# Editing a helical minibinder against a Flavobacterium DUF3139 protein

The target, a DUF3139 domain-containing protein from Flavobacterium: MKKYTLLTLLLVVTCISVLYWQYDYTPFYPVKHVGEEYVVDNIEKQSHPFNENLIKVLDYYNVDFKVCNGVVHVKNQLYANKALMYNYTRKAKDEMWFNDHHFAYYKQN

The starting binder, 76 residues long: SAEYLARRLRQNIDALAAFIAEHGASEETQAQLAELQQQMDELEANGDYERIPELEMRLDLIGFEAEPEQERRANQ

In silico complex, binder last:
């Protein structure tokens, strides 16, 4: 049995799978900081005002994103950084940030 | 304007540095602040205002790590 051939094939498949995951997009669910942990809000769908505000935030910070069916999507590799996702979420809800950067703010509940 | 944002960014960096000097921070946080201060010095010297968003986010991440838990909850 050619063990080195099987090991090489496994490494190639693993590398390809990681690359595909890194460049695949995921919906941007809001991220909260509760106690000492970051919590993803998977149950609450993003509102239209939140997504409109988030687009402006991500565009200002030169983030690669796309919009599908009115919902912002970012790369899986980026979304894994929950501290960063929390900061984008907070800014999308922060009217002062929009005033400081001269963007229109869409009021949220 | 870019000049306004750069001035505000410097002021905010200086405020975080003063906060950290008064309350302390981990060695990692202090190193991150020192690197940010250097990058801000380079931005001001070179006029690389396109880097303002990058440095703003870096400052926010450092500041969040340095904030007391009570103040962090109040900002949510």
């Amino acid at each position: 049995m050619k063990k080195y051939t099987l090991l090489t094939l496994l490494l190639v498949v693993t590398c390809i799978s990681v690359l595909y995951w890194q460049y695949d997009y995921t919906p941007f669910y809001p991220v909260k900081h509760v106690g000492e942990e970051y919590v993803v809000d998977n149950i609450e769908k993003q509102s239209h005002p939140f997504n409109e505000n988030l687009i402006k935030v991500l565009d200002y910070y030169n983030v690669d994103f796309k919009v599908c069916n009115g919902v912002v999507h970012v790369k899986n590799q980026l979304y894994a950084n929950k501290a960063l996702m929390y900061n984008y979420t907070r800014k999308a809800k922060d009217e002062m940030w929009f005033n400081d950067h001269h963007f229109a703010y869409y009021k949220q509940n | 304007s870019a000049e306004y944002l750069a001035r505000r960014l410097r002021q905010n960096i200086d405020a975080l540095a003063a906060f950290i000097a008064e309350h302390g921070a981990s060695e990692e946080t202090q190193a991150q602040l020192a690197e940010l201060q250097q990058q801000m010095d380079e931005l001001e010297a070179n006029g690389d205002y396109e880097r303002i968003p990058e440095l703003e986010m870096r400052l926010d991440l450092i500041g969040f790590e340095a904030e007391p838990e009570q103040e962090r909850r109040a900002n949510q």

The site includes a helical surface bearing the target's Tyr60, Tyr61, Leu84, Tyr86 and Lys91, flanked by its strand residues His33 and Tyr38 and by Asp100 and His101. The binder meets it mainly through helix 3, with helix 1 reaching Asp100.

All structures and binding outcomes here are computed, not measured. Each variant is compared with the parent sequence, the best design up to that point. Edited residues always belong to the binder.

## 1. Leu5Lys, Asp60Glu, Phe64Tyr, Arg72His

Leu5 grazes the target's Tyr60, Asp100 and His101, while Asp60 pairs with its Lys91. Phe64 rests against target His33, Tyr38 and Tyr86, and Arg72 against His33. Predicted affinity goes down sharply. The variant has no reliable modelled placement, and no single edit can be blamed.

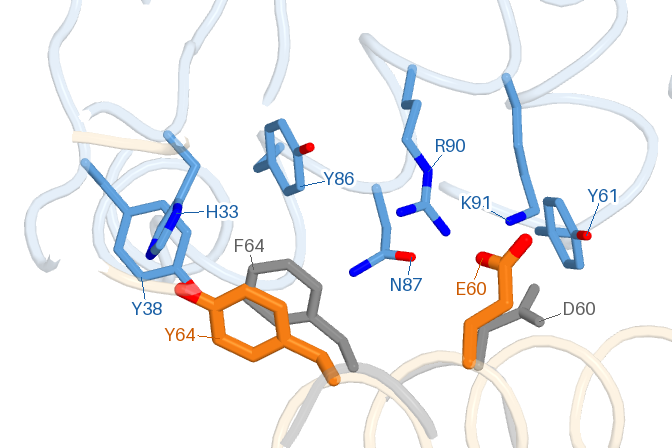
Phe64Tyr and Asp60Glu near target His33, Tyr38, Tyr86 and Lys91, with old side chains gray, new ones orange and target residues blue. In every panel, a dashed line is a polar contact in that particular model; the text goes by what most predictions agree on, which may be fewer bonds.

## 2. Asp60Glu, Leu61Met

Asp60 forms a salt bridge with target Lys91, and Leu61 touches target Leu84. When these edits enter the parent sequence, predicted binding is weakened. Glu60 keeps Lys91 and adds target Asn87 and Arg90, but Met61 finds no lasting partner. The binder's Met57 also loses Lys91, and its Phe64 loses His33 and Tyr38, so lost packing may outweigh the new polar contacts.

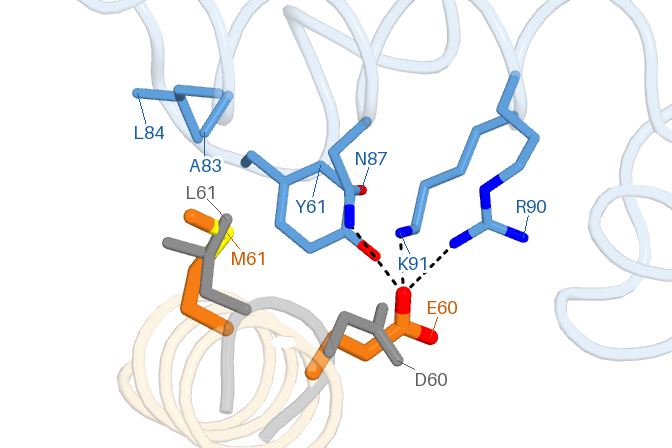
Asp60Glu and Leu61Met with target Leu84, Asn87, Arg90 and Lys91.

## 3. Glu56Phe

Glu56 hydrogen-bonds to the target's Tyr60, Tyr61 and His101, and lies against Tyr60. The variant behaves as a severely compromised binder in the prediction, with no dependable docked position. A phenyl ring cannot replace those hydrogen bonds, which probably anchor helix 3.

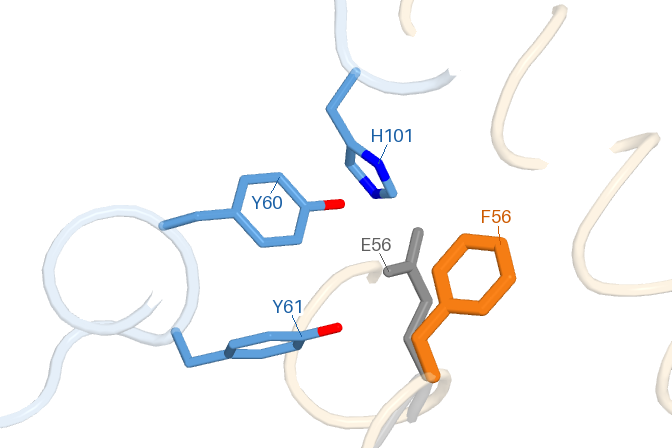
Glu56Phe beside target Tyr60, Tyr61 and His101.

## 4. Glu56Arg, Glu69Tyr

Glu56 bonds to the target's Tyr60, Tyr61 and His101, whereas Glu69 only brushes its Gly35. With these edits, the modelled complex seems far more loosely bound, and its arrangement is uncertain. Arginine donates hydrogen bonds where glutamate accepts them, a plausible mismatch, although Glu69Tyr may contribute.

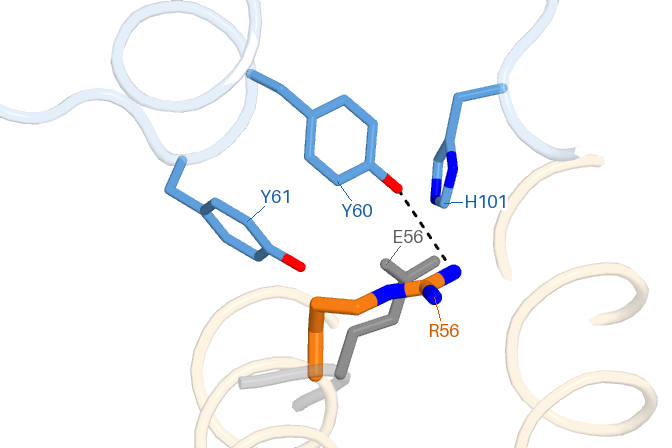
Glu56Arg beside target Tyr60, Tyr61 and His101.

## 5. Leu5Met, Arg8Ile, Pro53Lys, Arg72Leu

Leu5 makes only glancing contact. Arg8 pairs with target Asp100, Pro53 sits against target Tyr60 and Tyr61, and Arg72 meets target His33. Predicted affinity falls steeply, with no trustworthy binding geometry. A long, charged lysine may fit poorly where compact proline meets the rings, but the edits cannot be separated.

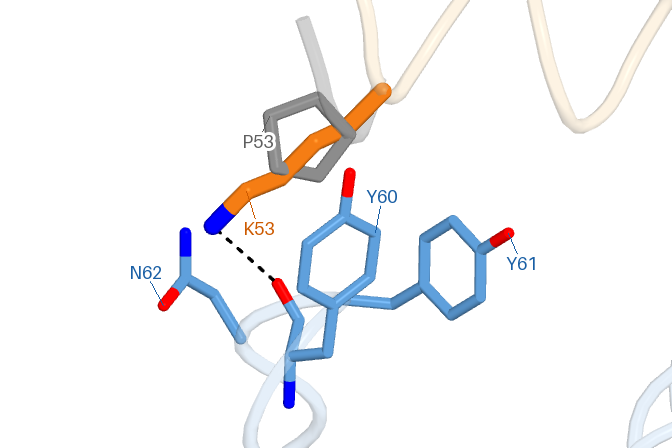
Pro53Lys near target Tyr60 and Tyr61.

## 6. Ile52Val, Pro53Phe, Arg72Ser, Gln76Leu

Ile52 skims target Tyr60, and Pro53 contacts both Tyr60 and Tyr61. Arg72 and Gln76 touch target His33, with Gln76 also bonding to its backbone. Once these edits are introduced, predicted binding is greatly weakened and the binder cannot be placed reliably. Losing proline's fit against the tyrosines is one possible cause.

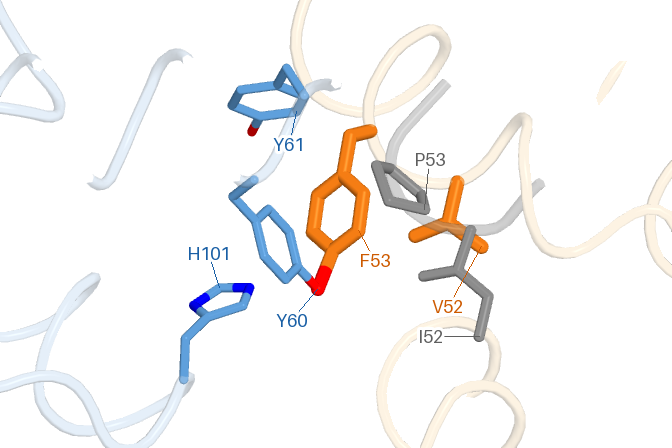
Pro53Phe and Ile52Val near target Tyr60, Tyr61 and His101.

## 7. Met57Trp, Leu61Asn

Met57 nestles among the target's Tyr61, Leu84, Asn87, Tyr88 and Lys91, while Leu61 covers Leu84. The variant is predicted to be a much poorer binder, without a settled position. Tryptophan may be too bulky here, and asparagine gives up a hydrophobic contact. Either could be responsible.

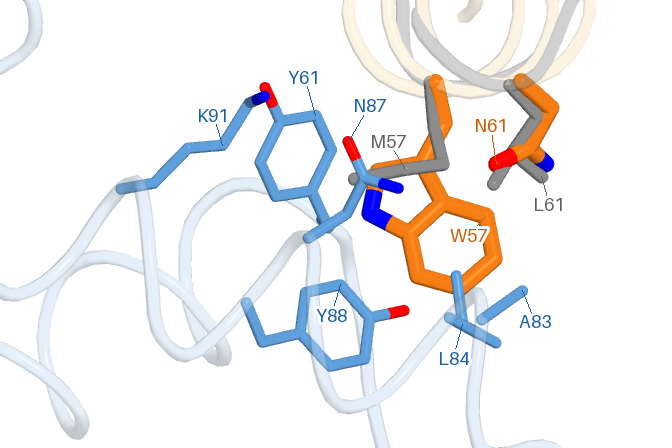
Met57Trp and Leu61Asn with target Tyr61, Leu84, Asn87, Tyr88 and Lys91.

## 8. Arg8Val, Glu56Gln, Asp60Glu, Asn75Leu

Arg8 and Asp60 pair with target Asp100 and Lys91, respectively. Glu56 bonds to target Tyr60, Tyr61 and His101, and Asn75 has no regular partner. With these edits, the modelled complex seems much looser and lacks a credible arrangement. Glutamine keeps glutamate's shape but not its charge, which may matter, though the other edits cloud that reading.

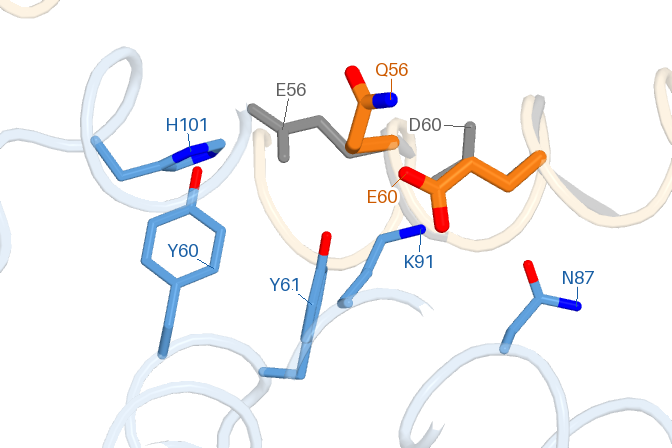
Glu56Gln and Asp60Glu with target Tyr60, Tyr61, Lys91 and His101.

## 9. Tyr4Leu, Gln76Ile

Tyr4 lightly touches target Asp100, and Gln76 lies against target His33 and bonds to its backbone. Predicted affinity stays about the same, and the parent sequence is kept. Neither new residue holds a contact, while the binder's Arg8 gains a hydrogen bond to the Asp100 backbone. The terminal grip on His33 appears dispensable, or else is compensated.

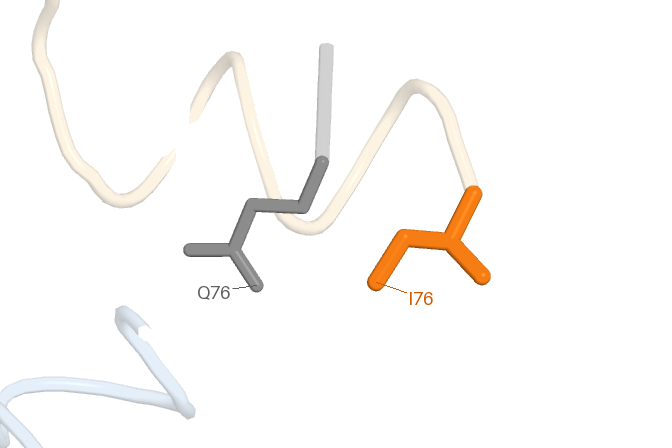
Gln76Ile, with no target residue near enough to be drawn.

## 10. Asp60Glu

Asp60, the partner of target Lys91, is lengthened by a methylene group. When this edit alone is introduced, predicted binding is weakened. Glu60 bridges to target Arg90 and Lys91 and hydrogen-bonds to Asn87, yet the binder's Met57 loses Lys91 and its Phe64 loses Tyr86. The longer acid probably gains its partners at the expense of neighbouring packing, which could also explain variant 2.

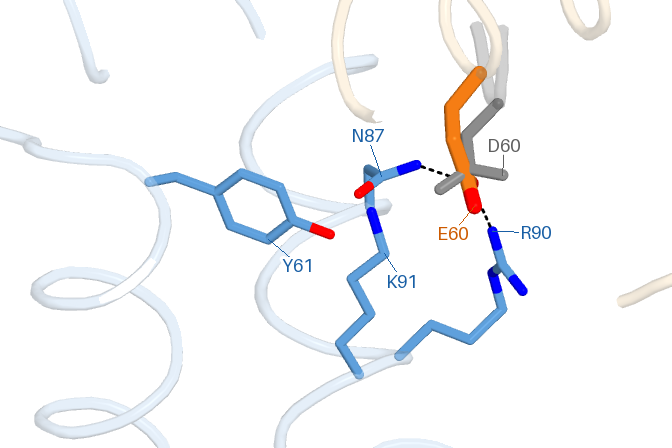
Asp60Glu with target Asn87, Arg90 and Lys91.

## 11. Arg8Met, Phe64Leu

Arg8 forms a salt bridge with target Asp100, and Phe64 spans target His33, Tyr38 and Tyr86. The variant behaves as a greatly improved binder in the prediction and becomes the parent sequence. Met8 still touches Asp100, without the charge pairing, and Leu64 keeps only Tyr86. The contacts do not explain the gain. A smaller side chain at 64 may seat the helix better, but neither edit is tested alone.

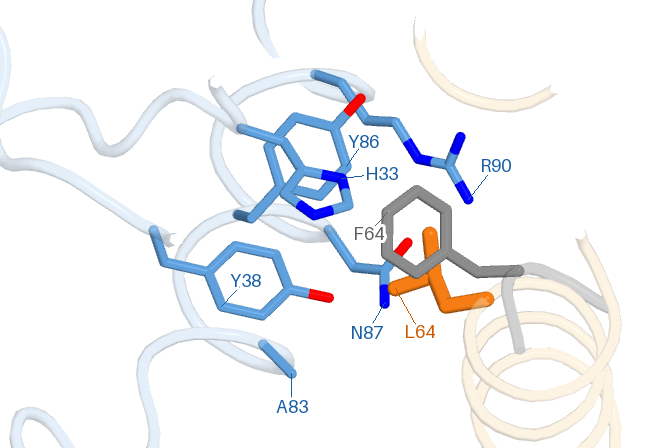
Phe64Leu among target His33, Tyr38 and Tyr86.

## 12. Ser1Glu, Leu5Met, Arg72Leu, Arg73Ile

Ser1 grazes target His102, Leu5 now rests on target His101, Arg72 meets target His33, and Arg73 has no regular partner. With these edits, the modelled complex seems more loosely bound. Glu1 and Ile73 hold no contacts, while Met5 and Leu72 only skim the target. Looser packing at His101 and His33 may account for the decline.

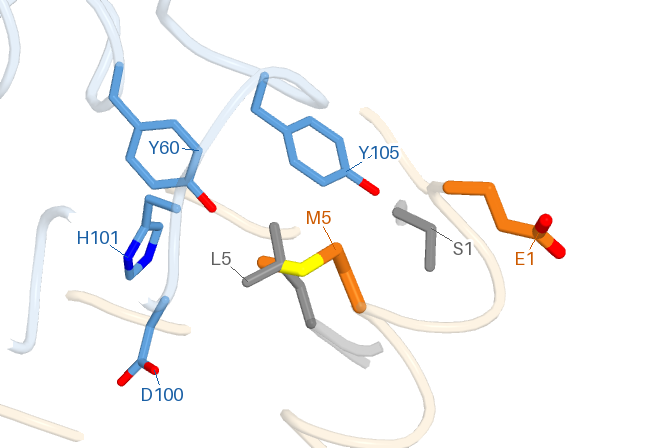
Leu5Met and Ser1Glu near target Tyr60, Asp100 and His101.

## 13. Ala6Arg, Met8Arg, Met57Gln, Glu71Tyr

Ala6 and Glu71 have no lasting contacts. Met8 touches target Asp100, and Met57 lies among target Tyr61, Leu84, Asn87, Tyr88 and Lys91. Predicted affinity goes up, and all these edits pass into the parent sequence.

The binder shifts. Gln57 still fits against Tyr61, Leu84 and Tyr88, and now hydrogen-bonds to Tyr88. Tyr71 brushes target Arg90, while Arg6 and Arg8 hold no contacts. Elsewhere, the binder's Tyr4 settles against Asp100, its Arg72 bonds to His33, and its Asn75 meets Arg90. Glutamine may help by combining a methionine-like shape with a polar tip, though its share of the gain is unknown.

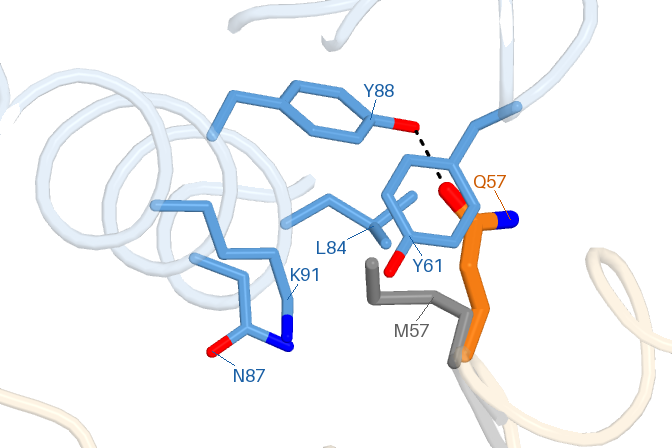
Met57Gln among target Tyr61, Leu84, Asn87, Tyr88 and Lys91.

## 14. Leu5Phe, Ile52Val, Pro53Ala, Gln57Tyr

Leu5 contacts target Tyr60 and His101, Ile52 grazes Tyr60, and Pro53 meets Tyr60 and Tyr61. Gln57 lies against target Tyr61, Leu84 and Tyr88, bonding to the last. When these edits are introduced, predicted binding is greatly weakened, with no reliable placement. Crowding at 57 and reduced packing at 53 are both plausible causes.

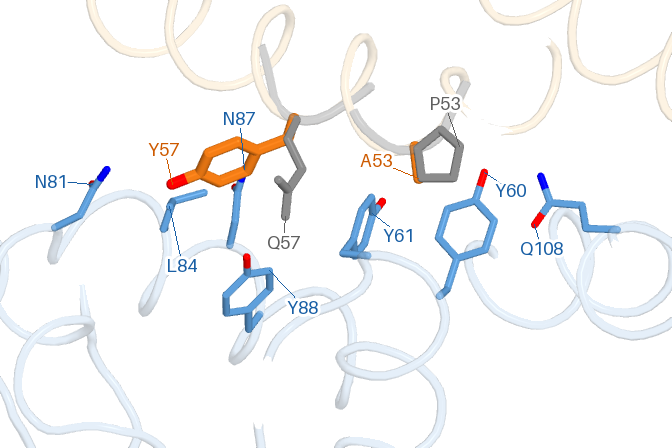
Gln57Tyr and Pro53Ala with target Tyr60, Tyr61, Leu84 and Tyr88.

## 15. Ser1Ile, Tyr4His, Glu56Leu, Leu61Ile

Ser1 skims target Phe103, Tyr4 bonds to target Asp100, and Leu61 touches target Ala83 and Leu84. Glu56 retains its bonds to target Tyr60, Tyr61 and His101. The variant is predicted to be a badly compromised binder, and its position is unresolved. Given variant 3, removing the hydrogen bonds at 56 is the leading suspect.

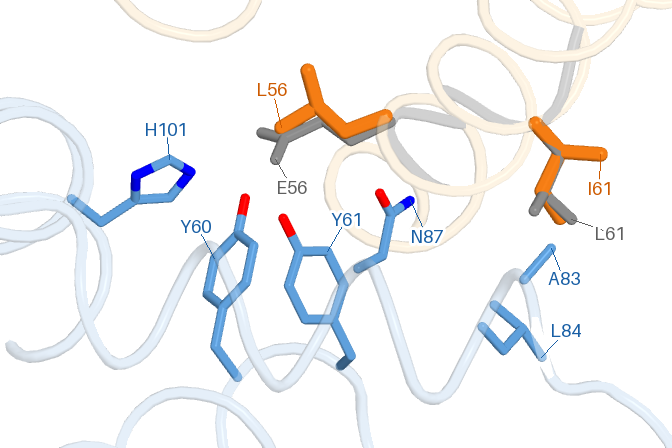
Glu56Leu and Leu61Ile with target Tyr60, Tyr61, Leu84 and His101.

## 16. Pro68Leu

Pro68 sits within helix 3 and has no lasting target contact. With this edit, the modelled complex seems more tightly bound, and the variant becomes the parent sequence.

Leu68 lies against target Glu36, and the binder shifts again. Its Asp60 gains a hydrogen bond to Asn87, Leu64 reaches Arg90, and Tyr71 meets Gly35. Meanwhile, its Arg72 releases His33 and Asn75 releases Arg90. Proline lacks the backbone NH needed for helical hydrogen bonding, so leucine probably regularizes the helix while adding contact surface.

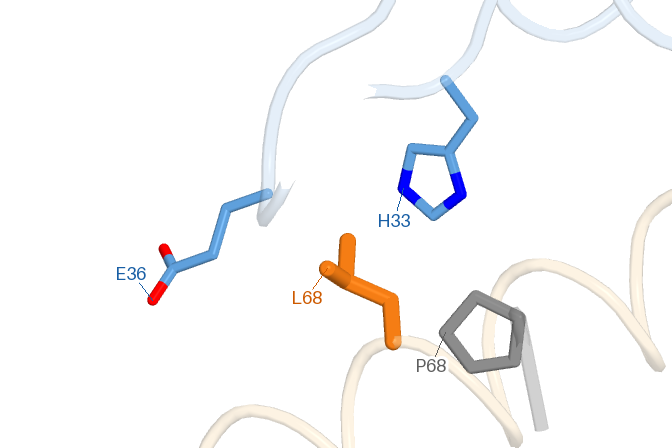
Pro68Leu near target His33 and Glu36.

## 17. Tyr4Phe, Gln57Thr, Leu61Tyr, Leu68Tyr

Tyr4 and Gln57 hydrogen-bond to target Asp100 and Tyr88, respectively. Leu61 touches target Leu84, and Leu68 touches target Glu36. Predicted affinity drops sharply, leaving no dependable geometry. Phenylalanine lacks the hydroxyl, threonine may not reach Tyr88, and the new tyrosines may crowd the interface, but their effects cannot be separated.

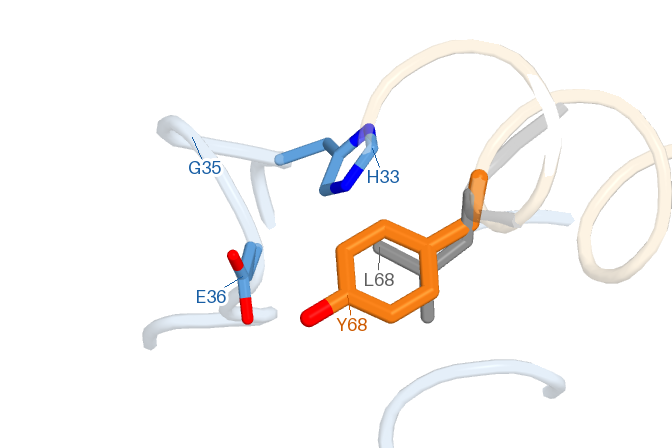
Leu68Tyr near target His33, Gly35 and Glu36.

## What this target wants from a binder

The best design is variant 16: SAEYLRRRLRQNIDALAAFIAEHGASEETQAQLAELQQQMDELEANGDYERIPELEQRLDLIGLEAELEQYRRANQ

It differs from the start by Ala6Arg, Met57Gln, Phe64Leu, Pro68Leu and Glu71Tyr. It is predicted to bind far better, through a confidently modelled interface.

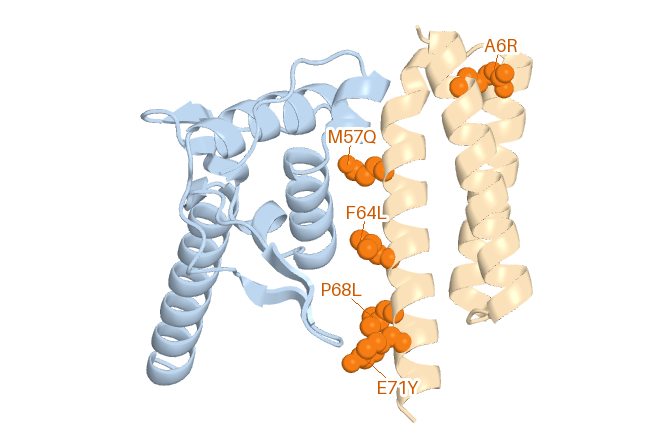
The final complex, with the target pale blue, the binder pale orange and side chains that differ from the start as orange spheres.

The predictions favor a binder whose helix 3 carries the interface. Glu56 has the clearest support, hydrogen-bonding to target Tyr60, Tyr61 and His101, and every variant replacing it fares far worse. Beside it, compact Pro53 fits against the two tyrosines, and slender, polar Gln57 bonds to target Tyr88. The short acid Asp60 suits target Asn87 and Lys91 better than glutamate does.

Further along, the predictions favor medium-sized aliphatic side chains: Leu61 against target Leu84, Leu64 against Tyr86 and Arg90, and Leu68 against Glu36. At the edges, the binder's Tyr71 covers target Gly35 and Glu36, and its Arg72 pairs with Glu36. In helix 1, Tyr4 and Arg8 engage target Asp100 while Leu5 meets His101, although the Arg8 salt bridge appears optional.

The changes to avoid, according to the predictions, are removing the carboxylate at 56, lengthening the acid at 60 and keeping proline at 68. Replacing Pro53 or putting large rings at 57 or 61 also looks risky, though that evidence comes only from combined edits.